Student: How does a binder grip a mostly helical surface where a cluster of acidic side chains lies beside basic ones, with threonines and leucines in between? That is the problem posed by this site on the bacterial small ribosomal subunit protein bS20.

The target sequence is: MPRHESAKKRMRQNEKRQKRNKSQKSRVRTKIKTLRSLDDKEEAEELLNDVKGDLDRLAAKGIIHENKAANRKSKLEKHVDALE

The starting nanobody is: EVQLVESGGGLVQPGGSLRLSCAASGFPFEFYALSWVRQAPGKGLEWIGRINHRGKTKYNPSLKSLVTISRDNSKNTLYLQMNSLRAEDTATYYCARNPDLKGGEPHTKGAYWGQGTTVTVSS

Modelled complex:
């Protein structure tokens, strides 16, 4: 019966997807930490644009909820706007 | 600990070329903009250029035709290629993260600088 092999294949694919999603979230988290550490407004604006795109992509893939992405973008925009 | 270490300086004849390197450690290099700055003997700091986290460059207009900044994120290394060097390009060359050029000194508040590498252009 090929059903056991199909279940094993499906489980391996799910594990691969979960690891990829965790890696993508972790990279974005590091980028956000970096952004919050920047003192220069121009540099922060450049990284913020990349982070906003990353958050939109994570939401579009269903890795994070749309409301979470919007809330984080808003908070980060306010942070960067307050820089000198 | 954030570290930036410049290398590749030395004596070069007028018209020559030189590539400087800056090895970075202690921070997520790929997400930071980085700059090259130089200081000629007895002079203030002069900004050369900057490369952002995506590899986009900005240059001092007076130096734009002479220099190229690049980065290799897999090696955590920043590069400065200099061509058609002149005696006036004699200086100590620094790589920096968030340089403050108004103070005229390396290692100012909020900035991280290397020790510098000296380039001497002389016949």
């Amino acid at each position: 019966m090929p059903r056991h092999e199909s279940a094993k294949k499906r489980m391996r694919q799910n594990e691969k997807r979960q690891k990829r999603n965790k890696s993508q979230k972790s990279r974005v988290r590091t980028k956000i930490k970096t952004l919050r550490s920047l003192d220069d407004k121009e540099e922060a604006e450049e990284l913020l644009n990349d982070v906003k795109g990353d958050l939109d992509r994570l939401a579009a893939k269903g890795i994070i909820h749309e409301n979470k992405a919007a809330n984080r973008k808003s908070k980060l925009e306010k942070h960067v706007d307050a820089l000198e | 600990e954030v570290q930036l270490v410049e290398s590749g300086g030395g004596l070069v004849q007028p018209g020559g070329s030189l590539r400087l390197s800056c090895a970075a450690s202690g921070f997520p290099f790929e997400f930071y903009a980085l700059s090259w700055v130089r200081q000629a003997p007895g002079k203030g700091l002069e900004w050369i250029g900057r490369i952002n986290h995506r590899g986009k460059t900005k240059y001092n207009p007076s130096l734009k035709s002479l220099v190229t900044i690049s980065r290799d994120n897999s090696k955590n290394t920043l590069y400065l290629q200099m061509n058609s060097l002149r005696a006036e390009d004699t200086a100590t060359y620094y790589c920096a993260r968030n340089p403050d050029l108004k103070g005229g000194e390396p290692h100012t508040k909020g900035a991280y600088w290397g020790q510098g590498t000296t380039v001497t252009v002389s016949s």

Tutor: It has to pair up the charges it takes out of water while fitting closely over the nonpolar groups. All the structures and binding effects we discuss are computed, and none is measured. Numbering runs sequentially along each chain and follows no antibody scheme. Each round is compared with the parent sequence, meaning the best design so far.

Student: What does A33S do in the binder's CDR1?

Tutor: It is predicted to be damaging. Like alanine, Ser33 rests against target Glu43 and hydrogen-bonds to it through the backbone, but binder Asn52 loses its contact with target Glu46. The added hydroxyl may disturb a close fit. Ala33 stays.

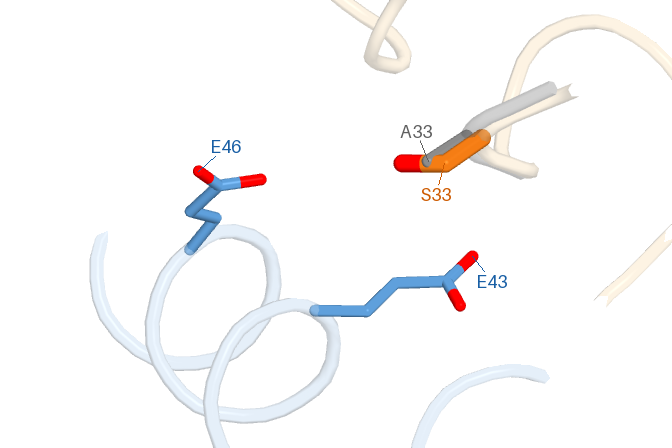
A33S is shown with target Glu43 and Glu46, with the old side chain gray, the new one orange and target residues blue. In every panel, a dashed line is a polar contact in that particular model; the description keeps to bonds found in a majority of the models.

Student: And K58R, in CDR2?

Tutor: That is a predicted gain, and it enters the parent sequence. Both lysine and arginine form a salt bridge with target Glu42, so the contacts alone don't explain the difference. Arginine's broad guanidinium group may meet the carboxylate with better geometry.

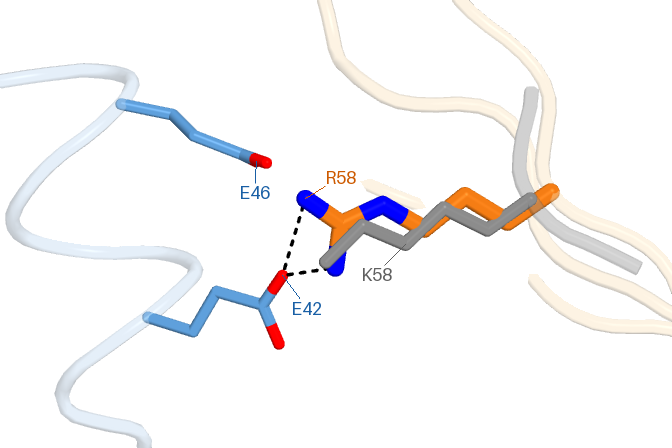
K58R is shown with target Glu42 and Glu46.

Student: How does P99V fare in CDR3?

Tutor: It is predicted to be tolerated, with no real change, so Pro99 is kept. Neither residue makes lasting contact with the target. Binder Asp100 comes near the similarly charged target Asp40, with no evident net cost.

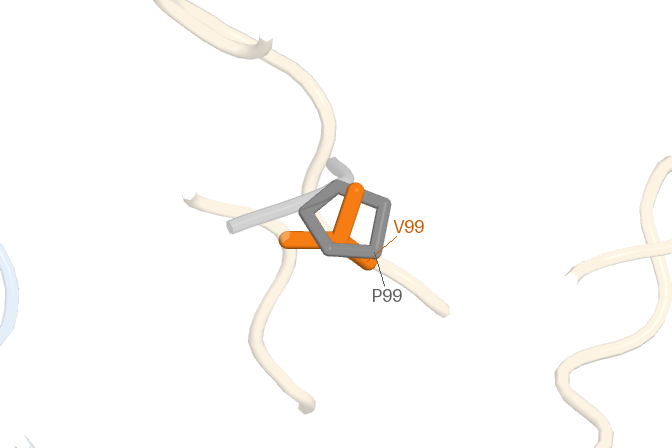
P99V is shown with no target residue near enough to draw.

Student: What about Y32G/N98T, spanning CDR1 and CDR3?

Tutor: The predicted effect is strongly negative. In the parent sequence, Tyr32 lies against target Thr34 and Leu38 and hydrogen-bonds to Ser37, while binder Asn98 only grazes target Asp39 and Asp40. The variant cannot be placed reliably on the target. Losing the ring is a plausible cause, but this round doesn't separate the mutations.

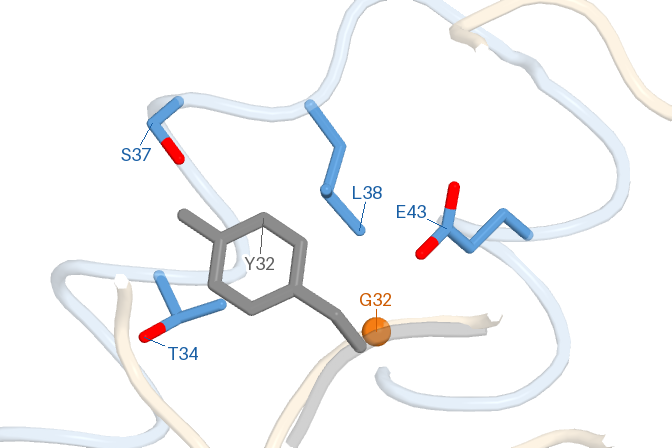
Y32G is overlaid on the parent's pose, with target Thr34, Ser37, Leu38 and Glu43.

Student: What happens with E30Y in CDR1?

Tutor: It gives a large predicted loss. Binder Glu30 forms a salt bridge with target Arg27, at the basic end of the site, and with tyrosine no trustworthy bound arrangement emerges. A bulky, neutral ring probably cannot stand in for that charge pair.

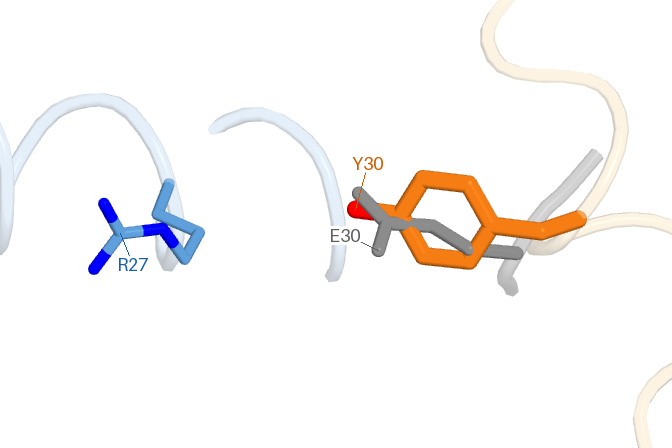
E30Y is shown with target Arg27.

Student: And P28G/H53L?

Tutor: Together they are predicted to be very damaging. Pro28 in CDR1 sits against target Thr30. His53 in CDR2 nestles among target Glu46, Leu47 and Asp50, hydrogen-bonding to the last. The variant's position is uncertain, and a looser loop, the loss of a polar ring, or both could be responsible.

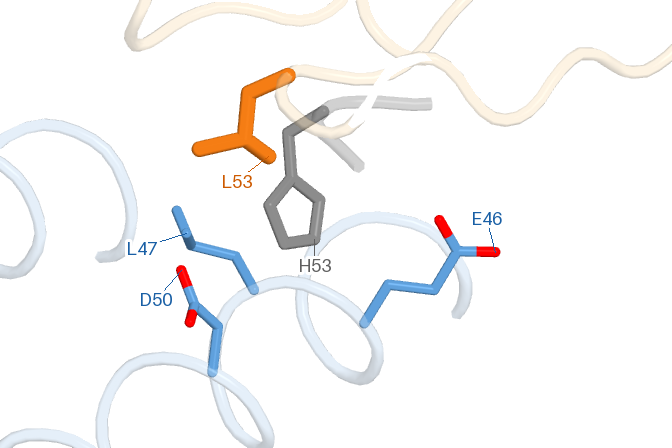
H53L is shown with target Glu46, Leu47 and Asp50.

Student: What does H53I do alone?

Tutor: Its predicted effect is strongly negative, again without a dependable model of the complex. Isoleucine might suit target Leu47, but it offers the neighbouring carboxylates no hydrogen bond. That suggests this spot needs histidine's polarity or flat shape, which also fits the leucine variant.

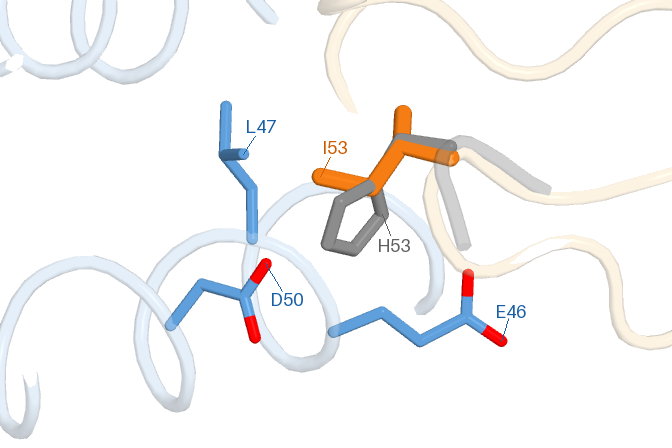
H53I is overlaid on the parent's pose, with target Glu46, Leu47 and Asp50.

Student: How does Y32D/N98G turn out?

Tutor: The predicted loss is large, and no convincing placement remains. Aspartate would remove the ring that covers target Thr34 and Leu38 and bring negative charge near target Glu43. Glycine would give up Asn98's faint contacts and might loosen CDR3. Either mutation could contribute.

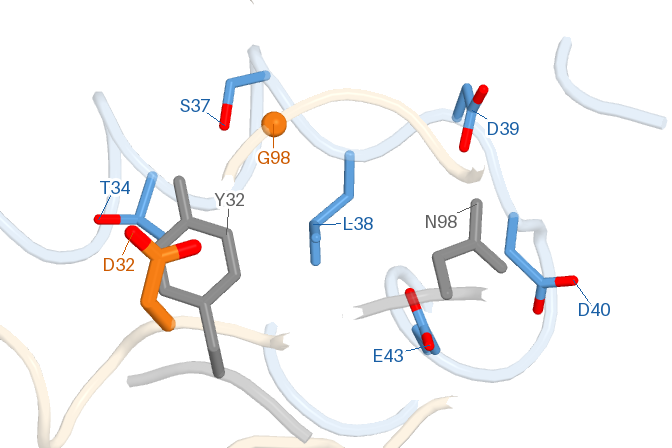
Y32D/N98G is shown with target Thr34, Ser37, Leu38, Asp39, Asp40 and Glu43.

Student: And Y32N by itself?

Tutor: It is predicted to be damaging. Asn32 merely brushes target Thr34, Leu38 and Glu43, giving up tyrosine's packing and its hydrogen bond to target Ser37. The position seems to need a side chain long enough to lie across that surface.

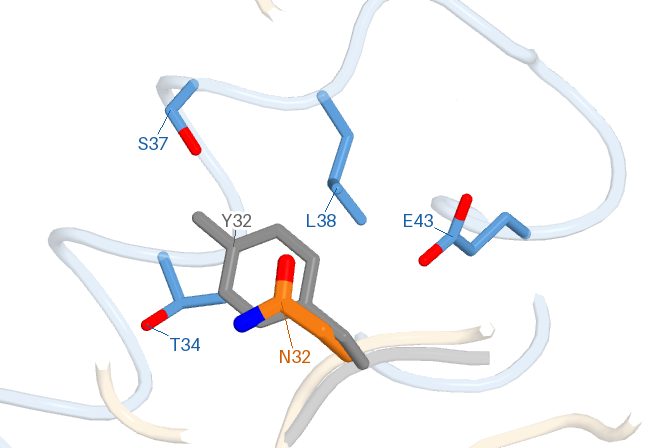
Y32N is shown with target Thr34, Ser37, Leu38 and Glu43.

Student: What comes of L34M/P106L, in CDR1 and CDR3?

Tutor: The pair is predicted to be advantageous and joins K58R in the parent sequence. Neither position touches the target consistently, before or after. Elsewhere, binder Lys102 gains a salt bridge with target Asp40, although binder Asp100 comes close to the like charges of target Asp40 and Glu42. The loops may settle differently, but neither mutation can take the credit alone.

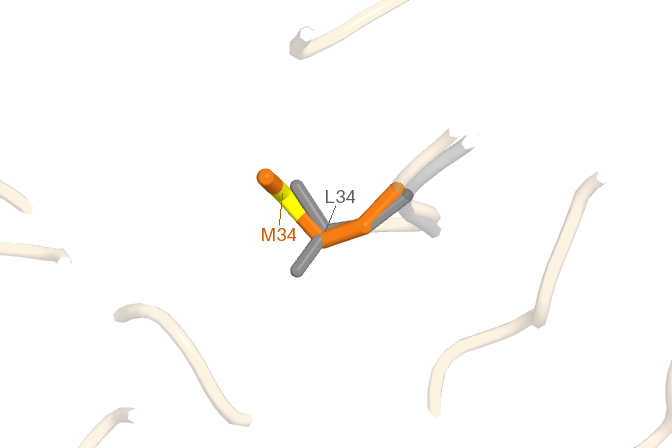
L34M is shown with no target residue near enough to draw.

Student: What about E30G/R58Q?

Tutor: There is a large predicted loss. The mutations remove the charges that pair with target Arg27 and Glu42, and the binder no longer has a well-defined place on the target. This fits a role for those salt bridges, without telling us the share of each.

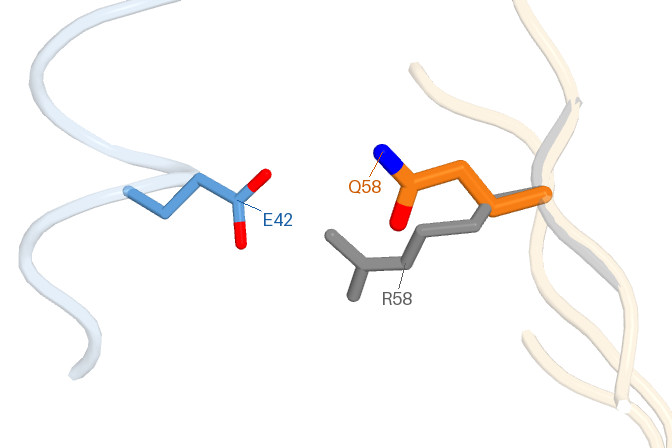
R58Q is overlaid on the parent's pose, with target Glu42.

Student: How does A33G compare with the parent sequence?

Tutor: It is predicted to be very damaging. Gly33 keeps the backbone hydrogen bond to target Glu43 but no longer packs against it, and binder Arg58 loses its salt bridge with target Glu42. Since serine also fares worse than alanine, a plain methyl group appears to fit best, and it may steady the backbone too.

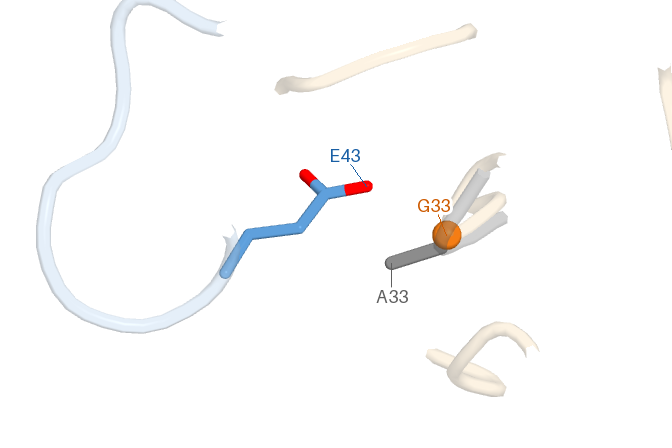
A33G is shown with target Glu43.

Student: And G110Y in CDR3?

Tutor: The predicted effect is strongly negative. Gly110 hardly reaches target Asp39, whereas tyrosine presses against it, but the bridge from binder Arg58 to target Glu42 disappears. The ring may shift the binder, so that a new contact comes at the expense of a more useful one.

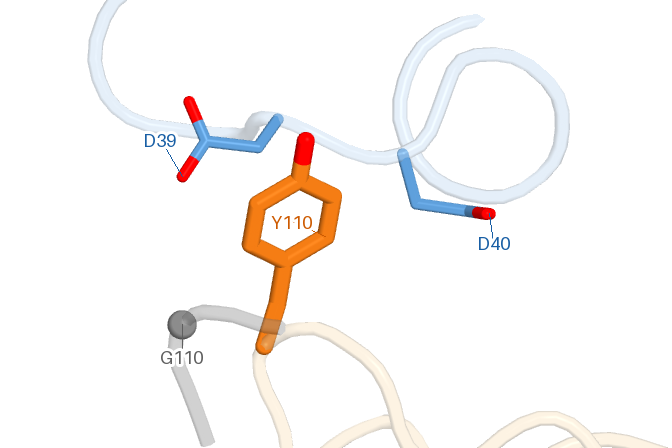
G110Y is shown with target Asp39 and Asp40.

Student: What does N52T do in CDR2?

Tutor: It brings a large predicted loss. Threonine still lies against target Glu46, but the surrounding charge pairs change. Binder Arg50 trades target Glu46 for Glu43, and binder Arg58 parts from target Glu42. Threonine branches close to the backbone, which may upset this network.

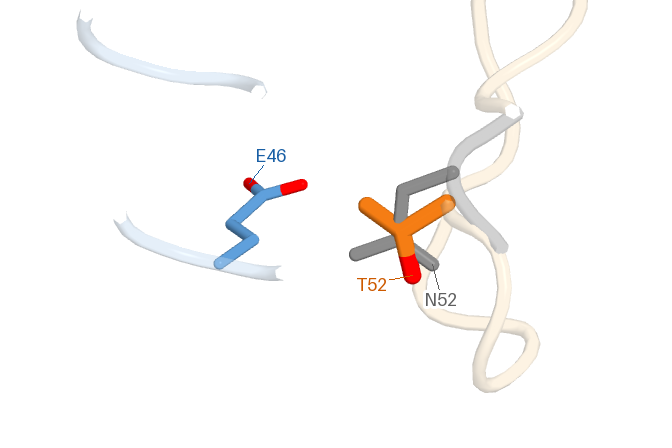
N52T is shown with target Glu46.

Student: What is the result of A33K/K102A?

Tutor: The combination is predicted to be very damaging, and its bound geometry is unresolved. Lysine may be too large for alanine's place against target Glu43, even with a complementary charge. K102A also removes the salt bridge to target Asp40, so the cause is ambiguous.

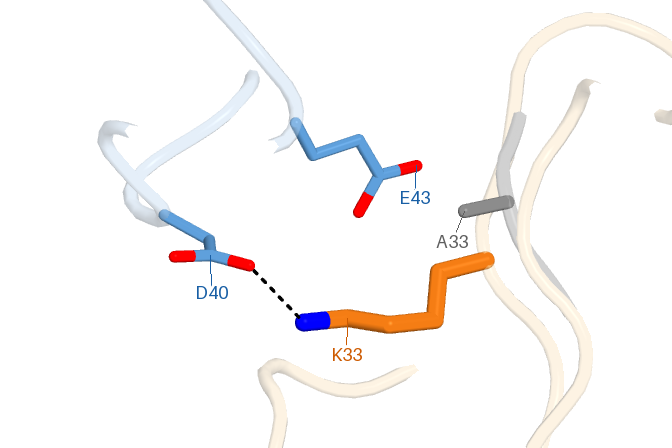
A33K is shown with target Asp40 and Glu43.

Student: And Y32R?

Tutor: The predicted effect is positive, and the mutation is carried forward. Arg32 gives up the hydrogen bond to target Ser37 but still lies across Thr34 and Leu38, and it adds a salt bridge with target Glu43. Binder Pro28 moves from target Thr30 to Thr34, and binder Arg50 regains a bridge with target Glu42. Arginine plausibly supplies the reach that glycine, aspartate and asparagine lack, with a charged tip suited to the acidic patch.

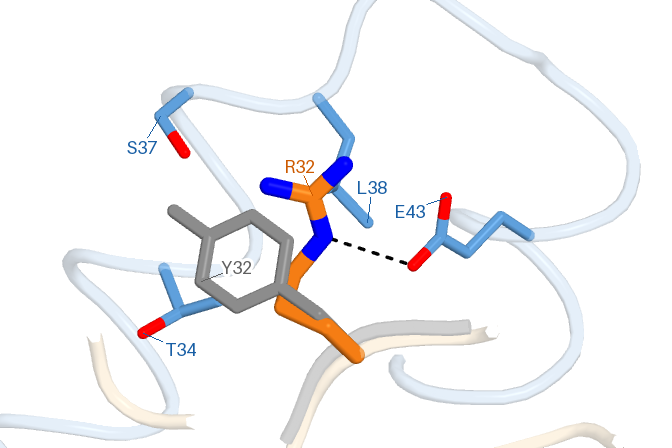
Y32R is shown with target Thr34, Ser37, Leu38 and Glu43.

Student: Which design ranks highest overall?

Tutor: The one carrying Y32R/L34M/K58R/P106L. It shows a large predicted gain over the start, and its interface is modelled with confidence.

Its sequence is: EVQLVESGGGLVQPGGSLRLSCAASGFPFEFRAMSWVRQAPGKGLEWIGRINHRGKTRYNPSLKSLVTISRDNSKNTLYLQMNSLRAEDTATYYCARNPDLKGGELHTKGAYWGQGTTVTVSS

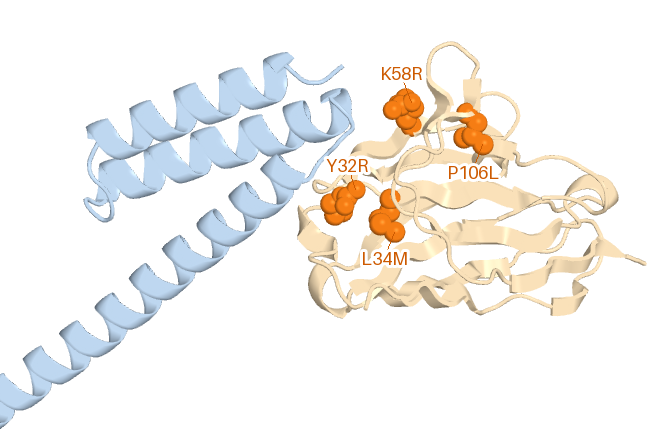
The whole final complex is shown with the target pale blue, the binder pale orange and the side chains that differ from the start as orange spheres.

Student: So what does this target want from a binder?

Tutor: The predictions favor positive side chains facing the acidic patch. Binder Arg32 pairs with target Glu43, Arg50 with Glu42 and Glu46, Arg54 with Asp50, Arg58 with Glu42, and Lys102 with Asp40. At the basic end they favor an acid, binder Glu30, opposite target Arg27. Binder Pro28 and Phe31 supply packing around target Thr34, though neither is varied alone.

They also favor a close fit from the binder: a long side chain at 32, alanine at 33, and the hydrogen-bonding Asn52 and His53 against target Glu46 and Asp50. Met34 and Leu106 are favored as a pair, apparently acting indirectly. The changes to avoid are short side chains at 32, aliphatic ones at 53, threonine at 52, a bulky ring at 110, and loss of the acid at 30.